# Tuning a minibinder against RuvC, mutant by mutant

The starting design is a 63-residue minibinder with three helices, modelled against RuvC, the bacterial enzyme that cuts Holliday junctions. Every structure and effect described here is a prediction, with no binding measurements behind it.

Target sequence: MIIFGIDPGIAIVGYGVVEYKGNKFKVIDYGAITTEPKNTFPERLKMVYDELTFLLDKYNPDSVAIEELFFNKNAKTAISVGQARGVQLLAAINKGLPIYEYTPLQVKQGVVGYGRAEKRQVQEMVKLILGLSKVPKPDDVADALAVAICHAHSGNFKNMFKVR

Starting design: MTMREFLQFKKDHALSTVPESNKEQTTALKAELFEQMEADRKAAAGSGELQRELDEAVDFFFN

Predicted starting complex, target first:
């Protein structure tokens, strides 16, 4: 099973592509889609959509796993990332892919088994599970890989997390 | 499906997916996580419901 994990954003969108088979992971690819504020917001949304569509075409995953937004102090930033996340969902559904959604707590539980784990502990476990020599940077990439691992670990319970 | 069944499933798969070559480093990280869970359980001692939830999580994850 090939899983495409997404850490939503606009300036940086982390992605991770893993194969999960026989309780083992193989890393296919990972990276970040970046956009710059010199472009207009609609132009940045289009760039994210186009690059994500290209990556989904390239890797042809069986499923997309995306993190739910965590709302904090800046409502305008939360709206902007929400709009970008909507564009990322659109790219996935245009490919006819099933989409699964995980909260930050669920991602931590799925990777290390504890929802109050520190980000560093989650990222270290990502490295160990995937057999990487170092924790991927920027953090958005490690976070996208964590989402993909969490989805793989959901197994037969994945329907609980399907976007409706 | 119950939360307990889901947590047991996640425990079984998360622990089984680490490559053999990384098992020692994983053991060190699990010990660190166990210390964090114990600290959180002690901090929650005034909340009986939260205390039971944390105790169950420790048992599922490390036993």
């Amino acid at each position: 099973m090939i899983i495409f994990g997404i850490d939503p954003g606009i300036a940086i969108v982390g992605y991770g592509v893993v194969e999960y088979k026989g309780n083992k992971f193989k890393v296919i690819d990972y990276g970040a889609i970046t956009t710059e504020p010199k472009n207009t917001f609609p132009e940045r949304l289009k760039m994210v959509y186009d690059e994500l569509t290209f990556l989904l075409d390239k890797y042809n995953p069986d499923s997309v796993a995306i993190e739910e937004l965590f709302f904090n102090k800046n409502a305008k930033t939360a709206i902007s990332v929400g709009q970008a996340r909507g564009v990322q969902l659109l790219a996935a559904i245009n490919k006819g892919l099933p989409i699964y959604e995980y909260t930050p707590l669920q991602v931590k539980q799925g990777v290390v088994g504890y929802g109050r784990a520190e980000k560093r502990q989650v990222q270290e476990m990502v490295k160990l599970i995937l057999g990487l020599s170092k924790v991927p940077k920027p953090d958005d990439v490690a976070d996208a890989l964590a989402v993909a691992i969490c989805h793989a670990h959901s197994g037969n319970f994945k329907n609980m997390f399907k976007v409706r | 499906m119950t939360m307990r069944e889901f947590l047991q499933f996640k425990k079984d798969h998360a622990l089984s997916t680490v490559p053999e070559s990384n098992k020692e480093q994983t053991t060190a990280l699990k010990a660190e996580l166990f210390e964090q869970m114990e600290a959180d359980r002690k901090a929650a001692a005034g909340s009986g419901e939260l205390q039971r939830e944390l105790d169950e999580a420790v048992d599922f994850f490390f036993n």

The binder's first helix lies against target H153, F157 and F161. Its second runs along target L128, M125 and Q121 toward Y114, and its third reaches target V112 to Y114. Each mutant changes the binder and is compared with the working design, the best so far.

## 1. Positions 10 and 32

This mutant has K to T at position 10 and E to Y at position 32. K10 hydrogen-bonds to the backbone of target Q106, while E32 forms a salt bridge with target R120 and a hydrogen bond with Q121.

The pair underperforms in silico, with no reliable binding pose. Threonine may lack lysine's reach, and tyrosine gives up a charge pairing, but the effects cannot be separated.

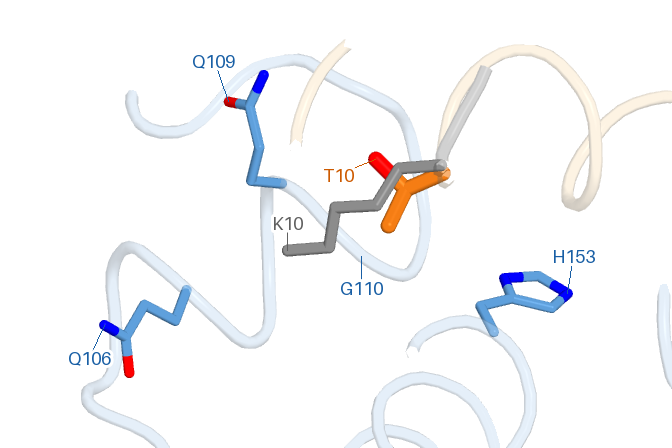
K to T at position 10 near target Q106, Q109, G110 and H153, with old side chains gray, new ones orange and target residues blue in all close-ups. Each close-up shows one of several predicted models, with close polar atoms joined by dashes; only those that persist from model to model count as bonds in the text.

## 2. Positions 25, 29, 33 and 54

The mutations are Q to N at position 25, L to M at 29, L to F at 33 and L to Y at 54. The original residues touch target L128, Q121/E124/M125, V112/Q121 and Y114, respectively.

The set is expected to hurt, and the complex cannot be modelled with confidence. Reshaping three interface leucines at once may spoil the fit.

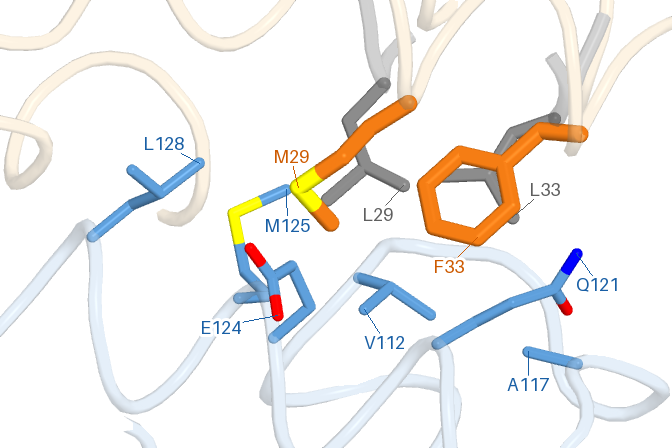
L to M at position 29 and L to F at 33, near target V112, Q121 and M125.

## 3. Positions 14, 29, 37 and 61

Here we have A to W at position 14, L to R at 29, M to I at 37 and F to L at 61. A14 grazes target H153, L29 rests on Q121, E124 and M125, M37 meets Y114, and F61 covers V112 and G113.

Predicted performance is about level. W14 reaches target V111 and M125, R29 pairs with E124, and I37 stays on Y114. However, L61 loses most of its contact and E32 loses both polar links, so gains and losses may cancel.

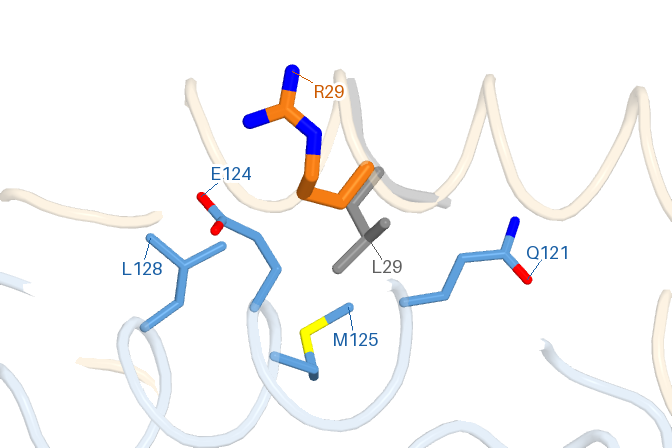
L to R at position 29, near target Q121, E124, M125 and L128.

## 4. Positions 6 and 10

Helix 1 takes F to Y at position 6 and K to R at 10. F6 sits against target F157 and F161, and K10 contacts Q106 and G110.

This mutant outperforms in silico and becomes the working design. Y6 adds target S154 and M160 to its contacts, while R10 hydrogen-bonds to the G110 backbone and lies against H153. Both keep their chemical character while touching new surface, which may explain the gain.

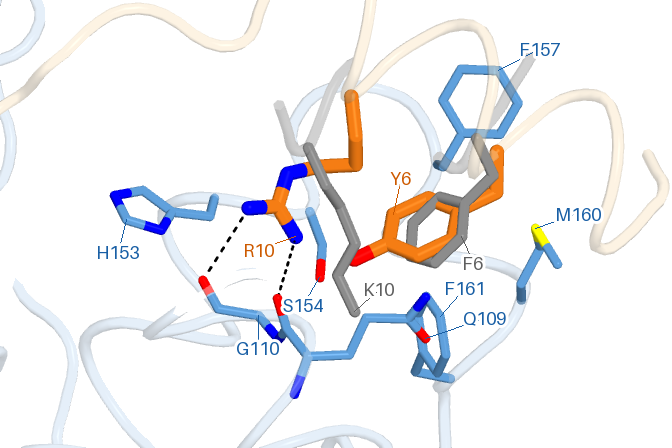
F to Y at position 6 and K to R at 10, near target G110, H153, F157 and F161.

## 5. Positions 25 and 26

Next come Q to K at position 25 and T to V at 26, where the old residues touch target L128 and M125, respectively.

The pair is expected to help, and both are kept. K25 stays on target L128, and V26 touches both M125 and L128, though R10 lets go of G110. Replacing threonine's hydroxyl with a methyl plausibly suits this greasy patch.

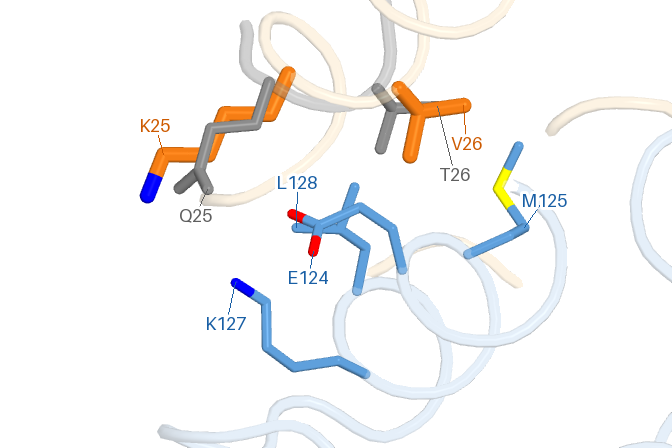
Q to K at position 25 and T to V at 26, near target M125, K127 and L128.

## 6. Positions 19 and 25

This mutant combines P to Y at position 19 with K to I at 25. P19, in a loop, touches target I129, and K25 leans on L128.

It underperforms badly in silico, without a trustworthy pose. Proline may help shape the turn between helices, though either mutation could be responsible.

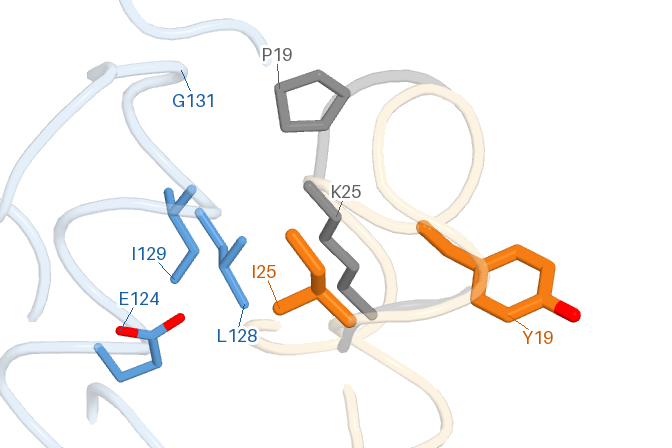
P to Y at position 19 and K to I at 25, overlaid on the earlier pose near target L128 and I129.

## 7. Position 30

The single mutation is K to Y at position 30, where lysine only skims target V112 and M125.

Tyrosine outperforms lysine in silico and is carried forward. It settles against both residues and hydrogen-bonds to the V112 backbone. A ring probably suits these nonpolar neighbors better than a charge. The binder also repositions: M1 leaves target F157, and Y6 now meets Q109 and G113.

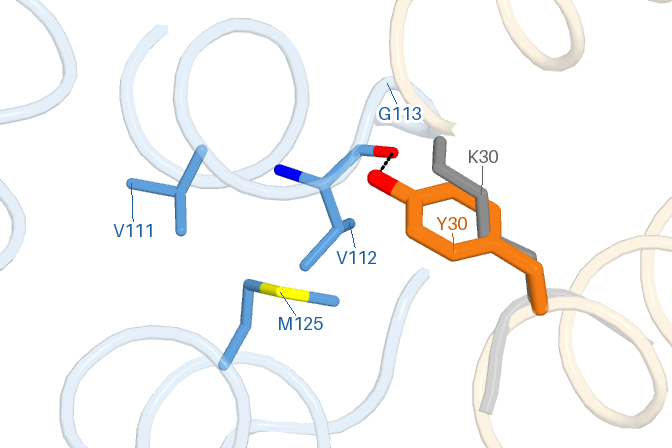
K to Y at position 30, near target V112, G113 and M125.

## 8. Positions 17, 30, 53 and 60

The mutations are T to N at position 17, Y to F at 30, E to N at 53 and F to I at 60. T17 touches target N23, Y30 meets V112 and M125, E53 pairs with R116, and F60 contacts Q106, Q109 and F161.

Together they are expected to help, and all join the working design. N17 keeps target N23 and F30 keeps M125, but N53 has no lasting contact and I60 only a faint one. These sparser contacts do not explain the gain, though Y30's hydrogen bond appears dispensable.

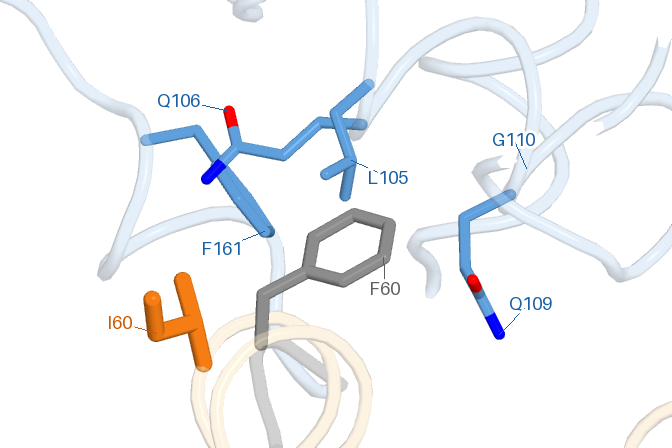
F to I at position 60, near target Q106, Q109 and F161.

## 9. Positions 32 and 54

This mutant carries E to D at position 32 and L to F at 54. E32 links to target R120 and Q121, and L54 now rests against R116.

The combination underperforms in silico. The shorter D32 loses the salt bridge, F54 merely brushes target Q109, and helix 1 rearranges its contacts. The cause could lie at either position.

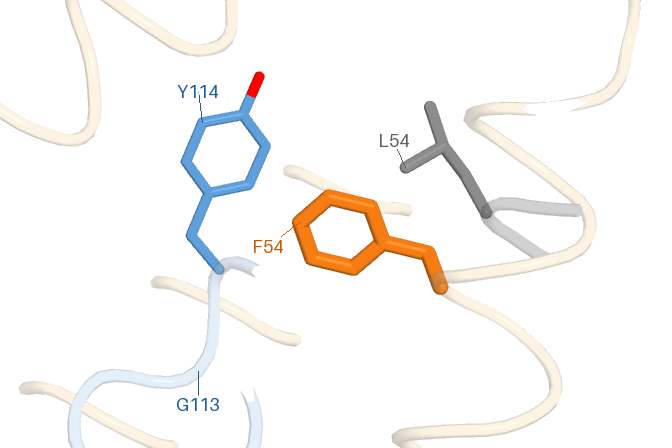
L to F at position 54 near target G113 and Y114, with the old binder overlaid on the new pose.

## 10. Positions 6 and 42

Y to F at position 6 accompanies K to E at 42. Y6 touches target Q109 and G113, while K42 has no persistent partner.

The pair is expected to hurt. F6 keeps only target G113, and R10 trades packing against V112 and H153 for backbone hydrogen bonds. E42 stays clear of the target, so any effect of its reversed charge is presumably indirect.

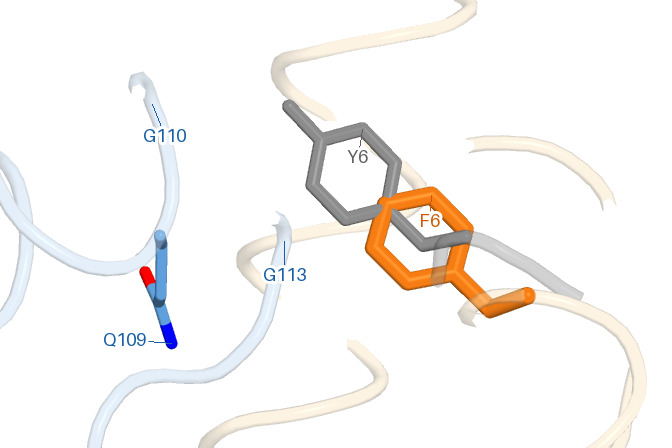
Y to F at position 6, near target Q109, G110 and G113.

## 11. Position 6

Now Y to W at position 6 comes alone, replacing the ring against target Q109 and G113.

Tryptophan underperforms in silico. It hydrogen-bonds to the target's G113 backbone, but L7 loses G113, and R10 loses V112 and its hydrogen bond to H153. The larger ring probably unsettles its neighbors.

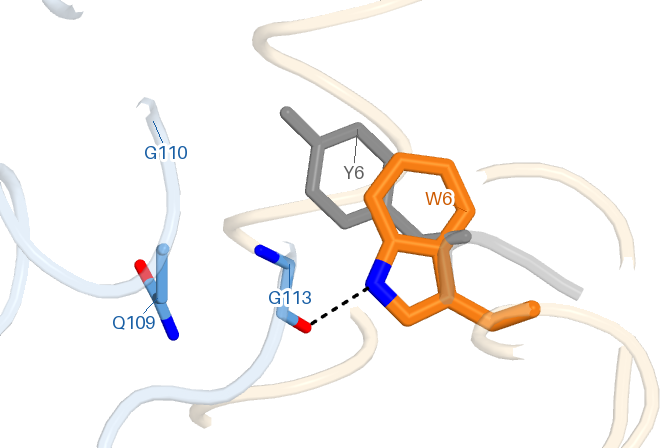
Y to W at position 6, near target Q109, G110 and G113.

## 12. Positions 10, 26, 33 and 62

The mutations are R to K at position 10, V to L at 26, L to E at 33 and F to I at 62. R10 contacts target V112, G113 and H153, V26 meets L128, L33 touches V112 and A117, and F62 meets F157.

This set is expected to hurt severely, and no dependable pose emerges. Placing E33's charge against nonpolar residues is one plausible cause among several.

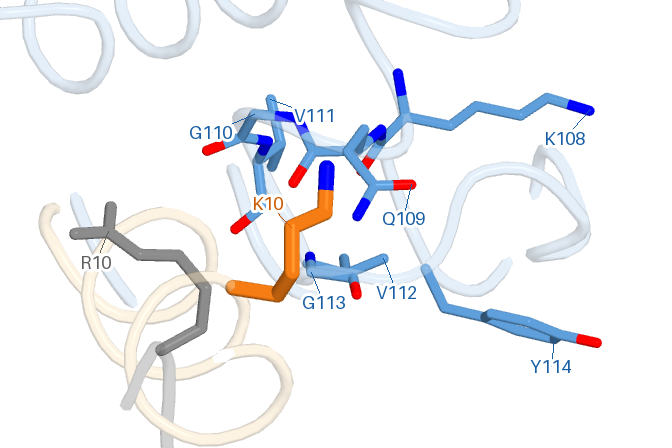
R to K at position 10, overlaid on the earlier pose near target G110, V112 and G113.

## 13. Positions 7, 29, 54 and 57

Here the mutations are L to V at position 7, L to E at 29, L to R at 54 and A to V at 57. The old residues touch target G113, Q121/E124/M125, R116 and L105, respectively.

The mutant underperforms by a wide margin in silico. The binder slides, V7 moves to target Q109, and R54 and V57 disengage. E29 sits near the negative target E124, so repulsion likely contributes; arginine here, in mutant 3, formed a salt bridge.

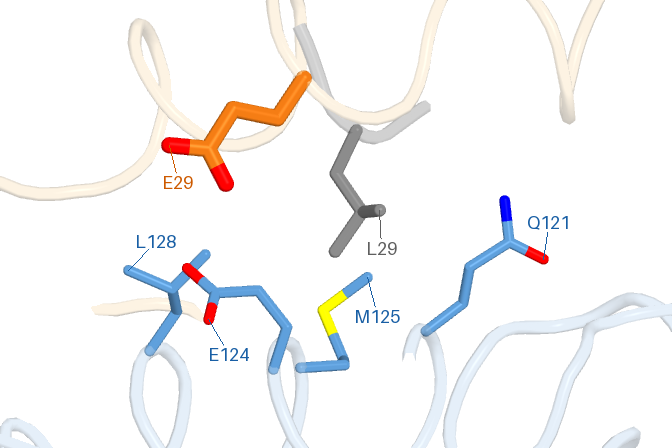
L to E at position 29, near target Q121, E124, M125 and L128.

## 14. Position 32

E to W at position 32 replaces the polar partner of target R120 and Q121.

The mutation is expected to hurt. W32 lies against both residues without the salt bridge or hydrogen bond, and L33 loses target A117. A bulky ring seems poorly matched to this polar spot.

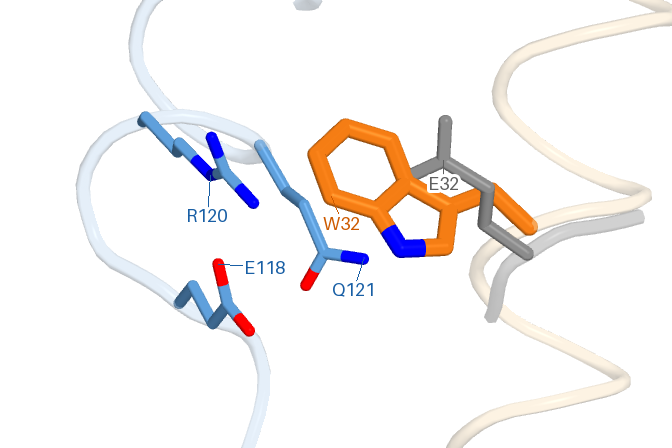
E to W at position 32, near target E118, R120 and Q121.

## 15. Positions 17, 25, 32 and 60

This mutant has N to E at position 17, K to H at 25, E to D at 32 and I to A at 60. N17 touches target N23, K25 lies on L128 near the positive K127, E32 links to R120 and Q121, and I60 grazes Q106 and M160.

The predicted result is essentially unchanged. E17 hydrogen-bonds to target Y20 and H153, H25 keeps L128 without the charge conflict, and A60 remains peripheral. The gains may offset D32's lost links, or those links may matter little.

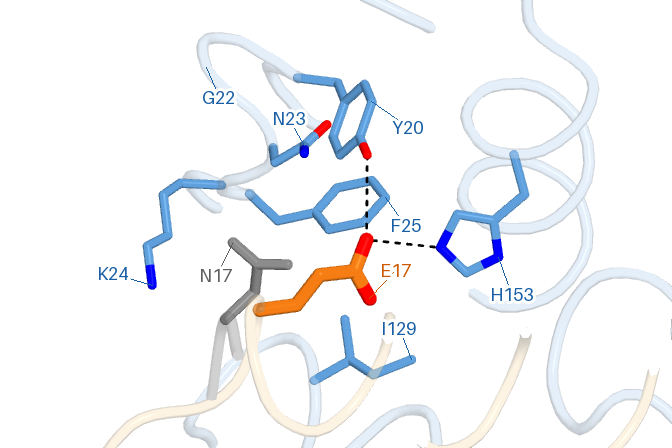
N to E at position 17, near target Y20, N23, F25 and H153.

## 16. Position 32

E to Q at position 32 removes the charge from the side chain linking target R120 and Q121.

The two perform comparably in silico. Q32 keeps the hydrogen bond to target Q121, suggesting that a polar side chain of this length suffices without the salt bridge.

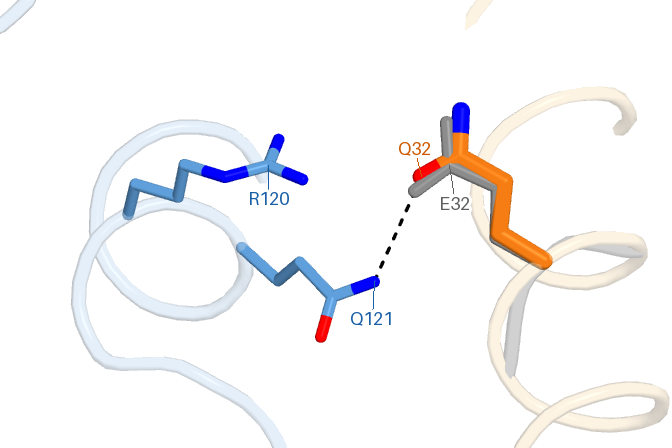
E to Q at position 32, near target R120 and Q121.

## 17. Positions 6 and 60

Y to F at position 6 is paired with I to F at 60. Y6 touches target Q109 and G113, and I60 lightly brushes Q106 and M160.

This mutant underperforms in silico. F60 nestles among target Y102, G110, C150, H153, S154 and F161, but F6, L7 and R10 all lose packing. The added ring may gain its place at helix 1's expense.

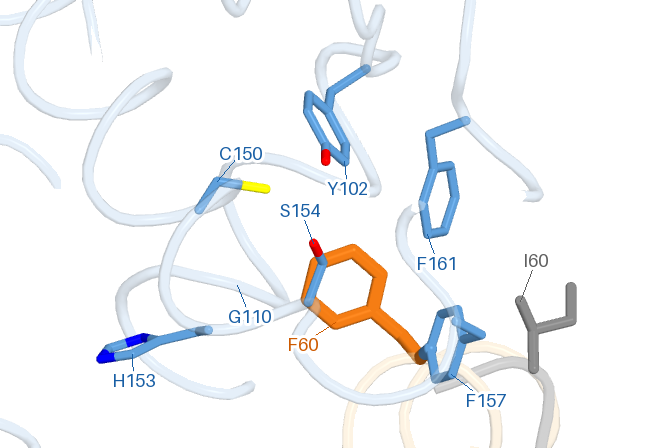
I to F at position 60 near target C150, H153 and F161, with the old binder overlaid on the new pose.

## 18. Position 36

Q to K at position 36 replaces a hydrogen-bond partner of target Q121.

No clear change is predicted. K36 lies along target Y114, A117 and E118, while D40 loses its salt bridge to R116 and A57 leaves L105. The exchange appears to balance out.

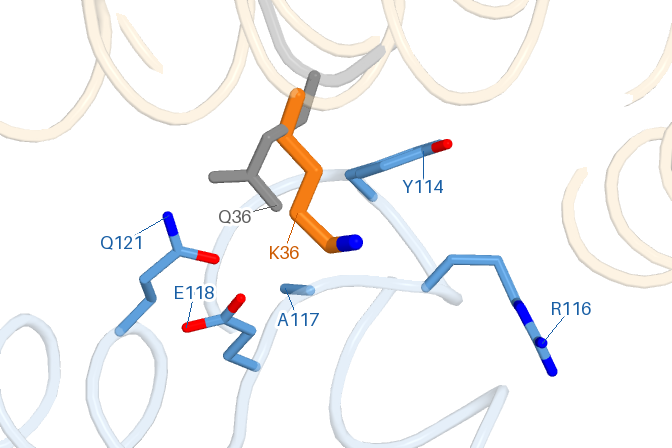
Q to K at position 36, near target Y114, A117, E118 and Q121.

## 19. Position 6

Y to F at position 6, by itself, removes the hydroxyl from the ring against target Q109 and G113.

It is neutral in silico, and F6 keeps both contacts. The setbacks in mutants 10 and 17 therefore probably involve the accompanying mutations at positions 42 and 60.

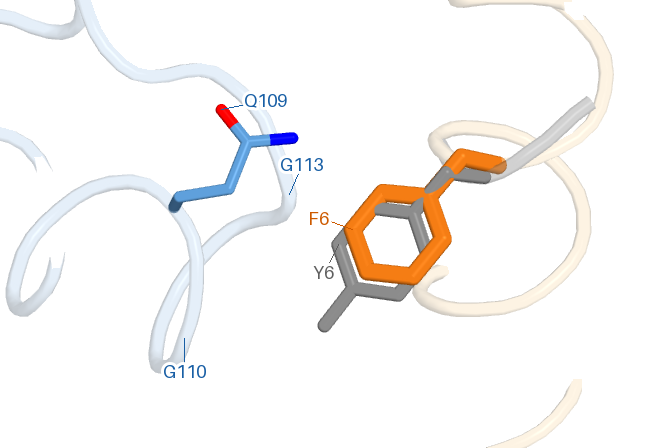
Y to F at position 6, near target Q109, G110 and G113.

## What RuvC wants from a binder

Mutant 8 is the best design overall, far outperforming the start in silico with a confidently modelled interface. It carries Y6, R10, N17, K25, V26, F30, N53 and I60.

Final design: MTMREYLQFRKDHALSNVPESNKEKVTALFAELFEQMEADRKAAAGSGELQRNLDEAVDIFFN

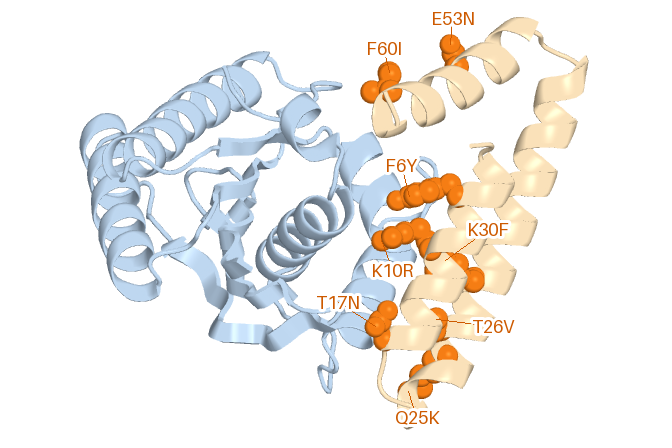
The final complex, with the target pale blue, the binder pale orange and side chains that differ from the start as orange spheres.

The predictions favor a nonpolar face on helix 2, with V26, L29, F30 and L33 covering target L128, M125 and V112. An aromatic ring at position 30 has the clearest support, since tyrosine helps on its own. Alongside that face, position 32 suits glutamate or glutamine facing target Q121, while M37 and D40 hold Y114.

On helix 1, the models favor tyrosine or phenylalanine at position 6, against target Q109 and G113, and retain arginine at 10, reaching H153. On helix 3, L54, F61 and F62 meet target R116, C150 and F157, respectively, while position 60 seems content with a smaller nonpolar residue.

Tryptophan at position 6 or 32 is expected to hurt. Acidic residues at 29 or 33, phenylalanine at 60 and replacement of P19 also look unfavorable, though that evidence comes only from combined mutations.